Biochemist: The target is a bacterial alpha/beta hydrolase: MNGMMKSISALCLTFCLNIVYAQTPEKVIDIPTRPGVMQRILVLTPPAPKAAVILLAGGHGGLQISSDGAIHWGRDNFLVRTRQLFAHQGLLVVLVDAPSDRLSPPFLRGFRQTPEHLTDIKTIIAWTRGQTKTPVWLAGTSRGTQSAAFVATQLQPPDGPDGLALTSTILVDSDGPSVLSMPMDTLRIPVLVAHHEQDGCRLCSFSLTSNLMDKLRDAPRKQLISFTGGDDVGDACNARAHHGFNGLDNDVVGKMSNWMLAN

The starting binder is a nanobody, numbered sequentially along its chain: QVQLQESGGGLVQPGGSLRLSCAASGRTISGYAMSWFRQAPGKEREFVAVARSSGGSKFYADSVQGRFTVSRDDAKNTVYLQMNSLKPEDTAVYYCAIFRENSQVDDDFYWGQGTQVTVSS

Where do they meet?

Structural biologist: Mostly at target loops. The binder's CDR3 reaches the target's Gly59, Ser142, Arg143 and Cys237, while binder aromatics lie against the target's Trp73 and Pro105. Every structure here is computed, and every effect on binding is inferred from a modelled interface rather than measured.

Biochemist: What happens with leucine in place of Asn102 and alanine in place of Val105, both in the binder's CDR3?

Structural biologist: Predicted binding is improved, and this variant becomes the reference. Leu102 gives up a hydrogen bond to the target's Asp76 but adds packing against its Asn238 and Arg240. Ala105 touches less than valine, yet gains a backbone hydrogen bond to the target's Ser142. A smaller residue may let the loop settle closer, though either mutation could be responsible.

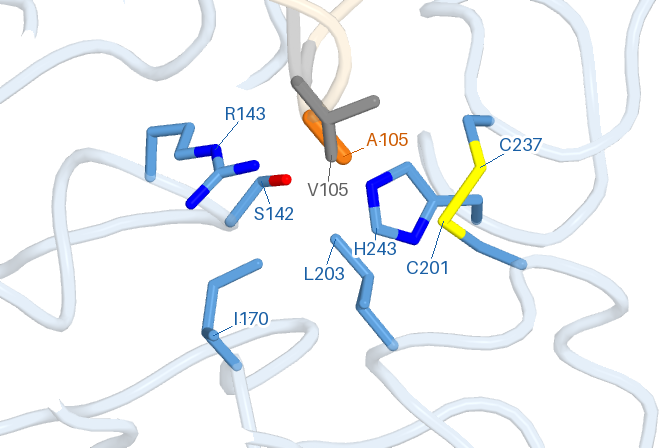
Alanine in place of Val105 near the target's Ser142, Arg143 and Cys237, with the old side chain gray, the new one orange and target residues blue. Only one of the repeated predictions is pictured each time, with dashes for its possible hydrogen bonds; a bond that most other predictions lack is treated as absent in the text.

Biochemist: And phenylalanine in place of CDR1's Ile29, with asparagine back in place of Leu102?

Structural biologist: Predicted binding is much stronger, making this the reference. Position 29 has no steady target contact before or after. Asn102 loses leucine's packing but keeps the backbone bond to the target's Ala239. Nearby, the binder's Ser103 gains a hydrogen bond to the target's Cys237 backbone, and its Asp106 a salt bridge to the target's Arg202. The mutated residues' own contacts don't explain the gain.

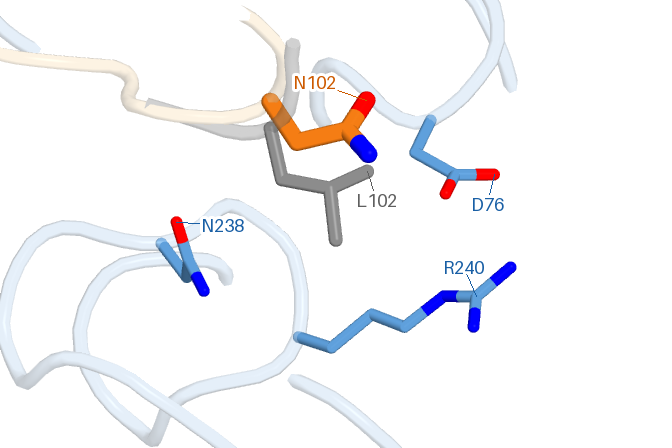
Asparagine in place of Leu102, beside the target's Asp76, Asn238 and Arg240.

Biochemist: What about tyrosine in place of Phe99 and arginine in place of Gln104 in CDR3?

Structural biologist: The pair is predicted to weaken binding greatly. Gln104 hydrogen-bonds to the target's Gly59, Phe78, Ser142, Arg143 and Cys237, mostly through its backbone. Arginine trades that network for a salt bridge to the target's Asp235, and the pose shifts, perhaps because it is too long to fit. Phe99 packs against the target's His60, Trp73, Pro105 and Phe107; tyrosine retains only Pro105.

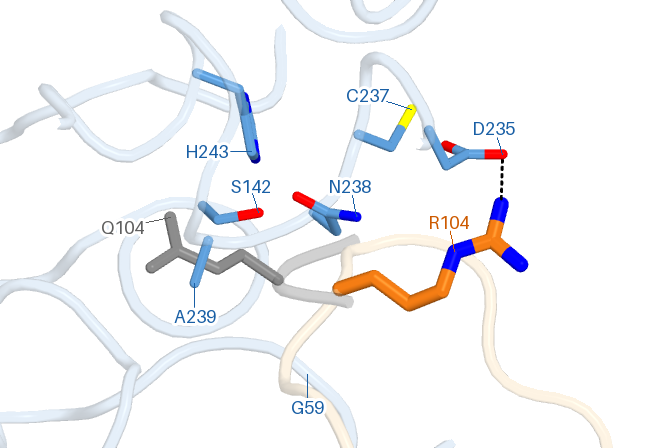
Arginine in place of Gln104, with the target's Gly59, Ser142 and Asp235.

Biochemist: Leucine in place of Phe99, with tyrosine in place of CDR3's Asp107?

Structural biologist: Predicted binding is reduced. Leucine, smaller and without a flat ring, also retains only the target's Pro105. Tyr107 touches more of the target than aspartate but cannot form its salt bridge to the target's Arg109. Either loss could matter.

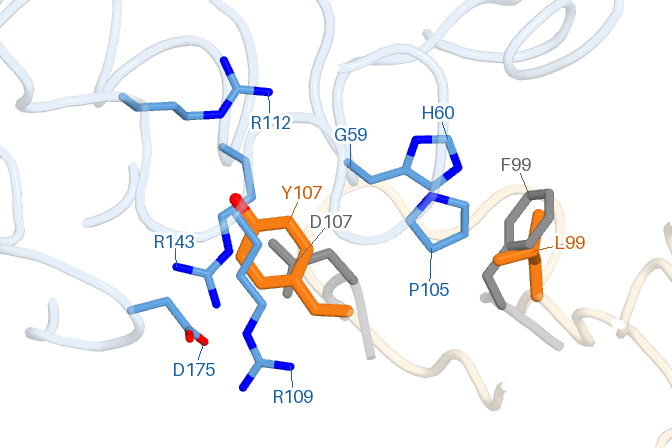
Tyrosine in place of Asp107 and leucine in place of Phe99, with the target's His60, Pro105 and Arg109.

Biochemist: How about threonine in place of CDR2's Arg52 and tyrosine in place of CDR3's Asp108?

Structural biologist: Predicted binding is far weaker. Threonine removes a positive charge near the target's Arg75 and packs against its Trp73, but loses arginine's hydrogen bond to its His72 backbone. Asp108 only grazes the target's Arg109, and tyrosine finds no steady partner. Relieving the possible repulsion apparently doesn't offset the losses.

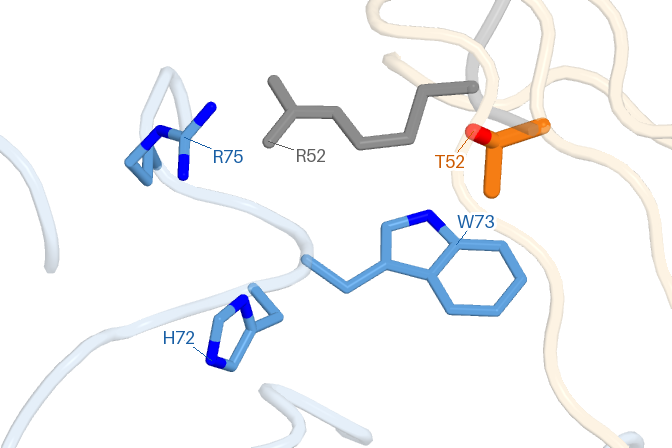
Threonine in place of Arg52, near the target's His72, Trp73 and Arg75.

Biochemist: Leucine in place of CDR2's Val50, and threonine in place of Ser103?

Structural biologist: These are predicted to weaken binding. Position 50 only brushes the target with either residue. Thr103 keeps a hydroxyl but loses serine's bond to the target's Cys237 backbone, possibly because the added methyl hinders the approach.

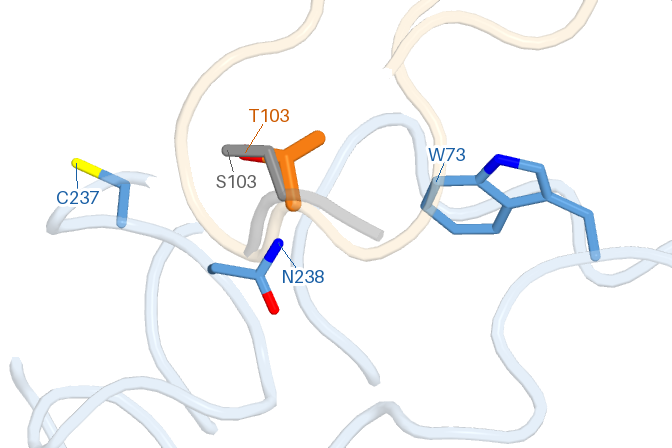
Threonine in place of Ser103, with the target's Trp73, Cys237 and Asn238.

Biochemist: And isoleucine in place of CDR2's Phe59, with tryptophan in place of Phe99?

Structural biologist: Predicted binding is weaker. Ile59 still meets the target's His72 but leaves its Gln64. Trp99 adds a hydrogen bond to the target's His60 and drops the packing against its Trp73, while the binder's Asn102 loses its backbone bond to the target's Ala239. The larger ring may displace the loop.

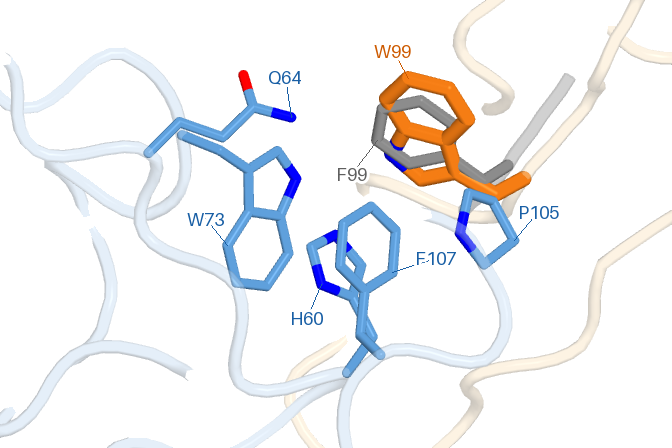
Tryptophan in place of Phe99, among the target's His60, Trp73, Pro105 and Phe107.

Biochemist: Tyrosine in place of Phe99, now with methionine in place of Gln104?

Structural biologist: Predicted binding is sharply reduced. The model cannot place this variant reliably, so its contacts are unknown. Methionine resembles glutamine in size but lacks the amide that bonds to the target's Phe78 backbone. That may matter, but so may the tyrosine.

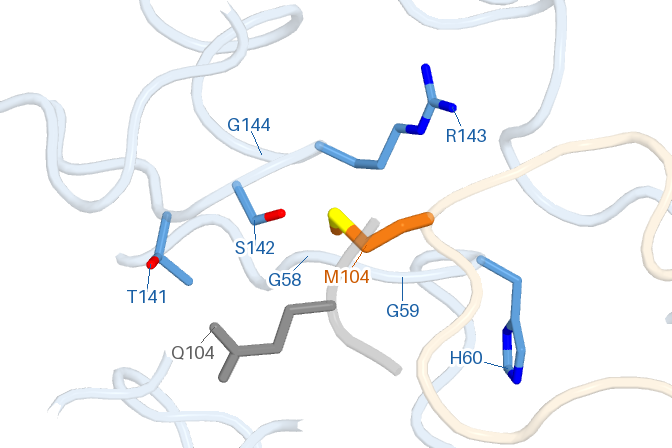
Methionine in place of Gln104, laid onto the reference pose, near the target's Gly59, Ser142 and Arg143.

Biochemist: What about leucine in place of Asn102 and tyrosine in place of Ala105?

Structural biologist: This variant is predicted to weaken binding substantially. The pose shifts: Leu102 moves from the target's Ala239 to its His60 and Gly74, and position 105 trades backbone bonds to the target's Ser142 and Arg143 for one to its Arg109. Leu102 keeps the Ala239 bond when paired with Ala105, so tyrosine's bulk is the likelier culprit.

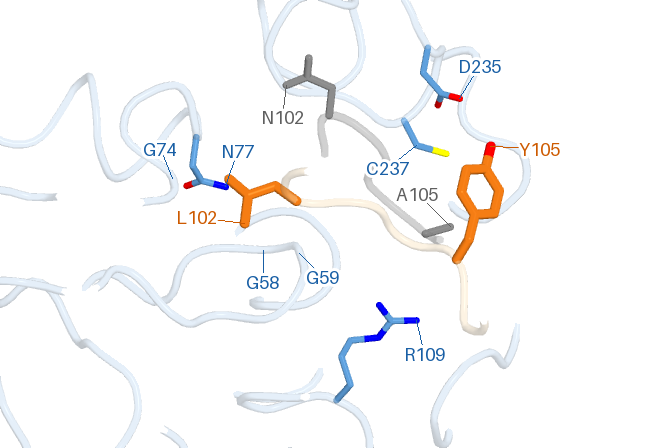
Tyrosine in place of Ala105 and leucine in place of Asn102, with the old binder laid onto the new pose, near the target's Gly74, Arg109 and Cys237.

Biochemist: Asparagine in place of Asp106, with tyrosine in place of Asp107?

Structural biologist: Predicted binding is reduced. Both salt bridges, to the target's Arg202 and Arg109, disappear. Asn106 instead packs against the target's Cys237, and Tyr107 spreads between its His60 and Arg143. The charge pairs seem worth more than that packing, even with the target's acidic Asp235 and Asp175 nearby.

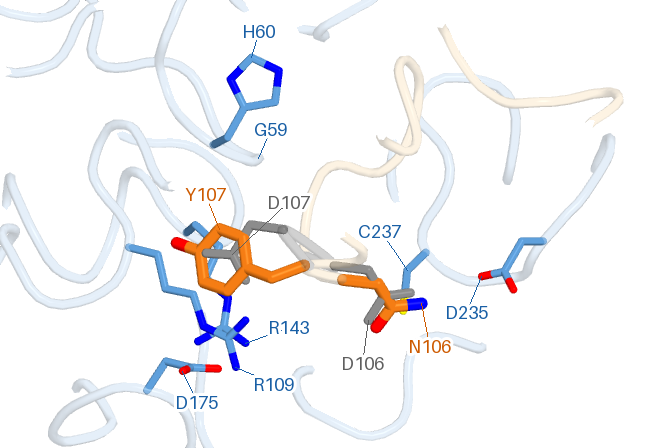
Tyrosine in place of Asp107 and asparagine in place of Asp106, with the target's Arg109, Asp175 and Asp235.

Biochemist: Histidine in place of Gln104, and glutamate in place of Asp107?

Structural biologist: Predicted binding is much weaker. Histidine preserves glutamine's hydrogen bonds, while the longer glutamate switches its salt bridge from the target's Arg109 to its Arg143. The binder's Ser103 loses its bond, and its Phe99 leaves the target's His60. These modest changes don't fully explain so large a drop.

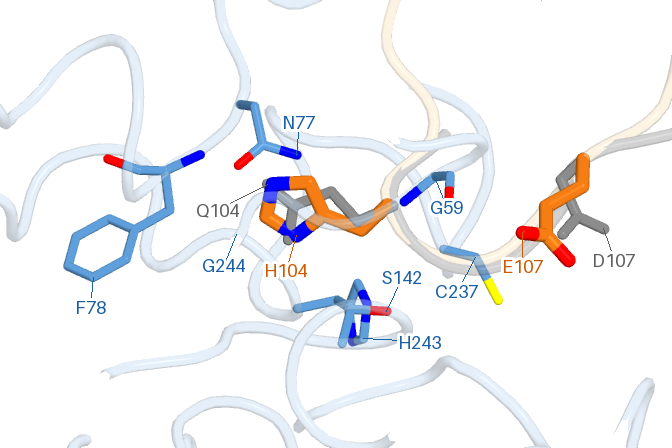
Histidine in place of Gln104 and glutamate in place of Asp107, with the target's Gly59, Phe78 and Ser142.

Biochemist: Valine in place of Asn102, and asparagine in place of Ser103?

Structural biologist: Together they are predicted to weaken binding. Val102 keeps the backbone bond to the target's Ala239. Asn103 hydrogen-bonds to the target's Asp235 and Asn238 instead of its Cys237 backbone. As with threonine, the larger side chain may fit less well than serine.

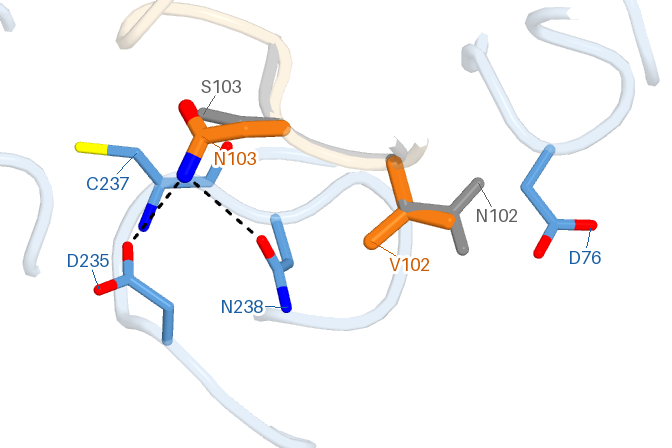
Asparagine in place of Ser103 and valine in place of Asn102, near the target's Asp235, Cys237 and Asn238.

Biochemist: How about glutamine in place of Asp107 and leucine in place of CDR3's Phe109?

Structural biologist: Predicted binding is greatly reduced. Gln107 hydrogen-bonds to the target's Asp175 but, being neutral, forms no salt bridge. Leu109 keeps the ring's contacts with the target's Pro105 and Pro106 but not with its Arg109. Both mutations thus appear to loosen the hold on that arginine.

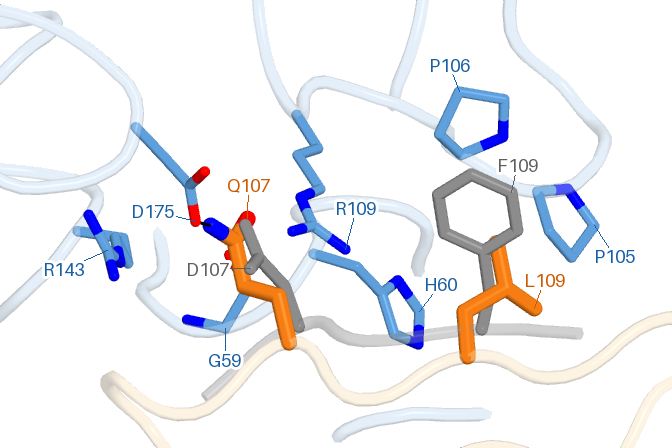
Glutamine in place of Asp107 and leucine in place of Phe109, with the target's Pro105, Pro106, Arg109 and Asp175.

Biochemist: Tyrosine in place of Phe99, with serine in place of Asp107?

Structural biologist: Predicted binding is far weaker. Tyr99 hydrogen-bonds to the target's Gln64 and touches its Trp73, but leaves its His60, Pro105 and Phe107; the hydroxyl may draw the ring away. Ser107 still touches the target's Arg109, without the salt bridge.

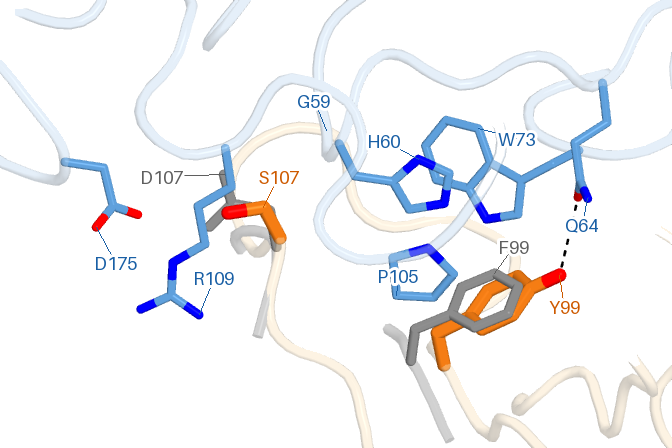
Serine in place of Asp107 and tyrosine in place of Phe99, with the target's Gln64, Trp73 and Arg109.

Biochemist: And glutamine in place of Arg52, with threonine in place of Phe109?

Structural biologist: They are predicted to weaken binding considerably. Gln52 merely skims the target's His72, without arginine's hydrogen bond. Thr109 keeps only the target's Pro105, probably being too small to cover its Pro106 and Arg109 as well.

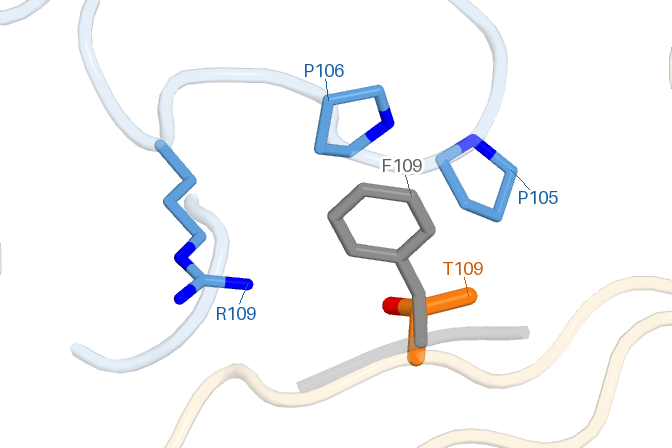
Threonine in place of Phe109, beside the target's Pro105, Pro106 and Arg109.

Biochemist: Which design comes out best?

Structural biologist: The one with phenylalanine in place of Ile29 and alanine in place of Val105, with Asn102 restored. Its interface is modelled with confidence, and predicted binding is much stronger than at the start, though no variant isolates either mutation.

Its sequence is: QVQLQESGGGLVQPGGSLRLSCAASGRTFSGYAMSWFRQAPGKEREFVAVARSSGGSKFYADSVQGRFTVSRDDAKNTVYLQMNSLKPEDTAVYYCAIFRENSQADDDFYWGQGTQVTVSS

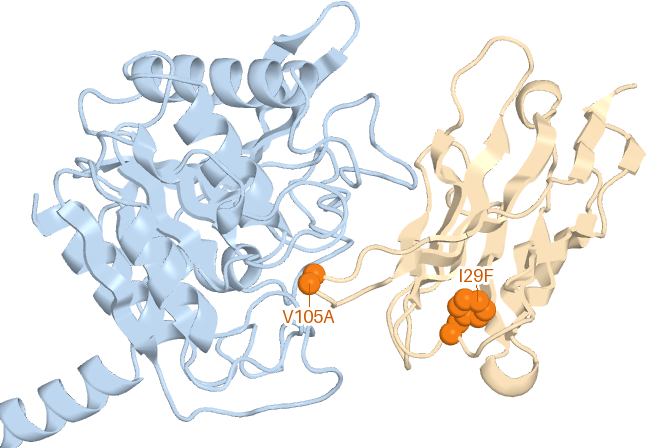
The whole final complex, with the target pale blue, the binder pale orange and side chains differing from the start as orange spheres.

Biochemist: So what does this target want from a binder?

Structural biologist: The predictions favor a closely fitted CDR3: serine at 103 bonding to the target's Cys237 backbone, glutamine at 104 at the center of the hydrogen-bond network, and a small alanine at 105 against the target's Ser142 and Arg143. They favor aspartates at binder positions 106 and 107, paired with the target's Arg202 and Arg109. Phenylalanines at 59, 99 and 109 supply packing, the latter two joining framework Phe37 and Trp111 around the target's Pro105, while the binder's Arg52 reaches the target's His72 backbone.

Because the mutations come in pairs, each preference is an inference. Still, the predictions argue against enlarging binder positions 103 to 105, replacing those phenylalanines or Arg52, or trading the aspartates' salt bridges for extra packing.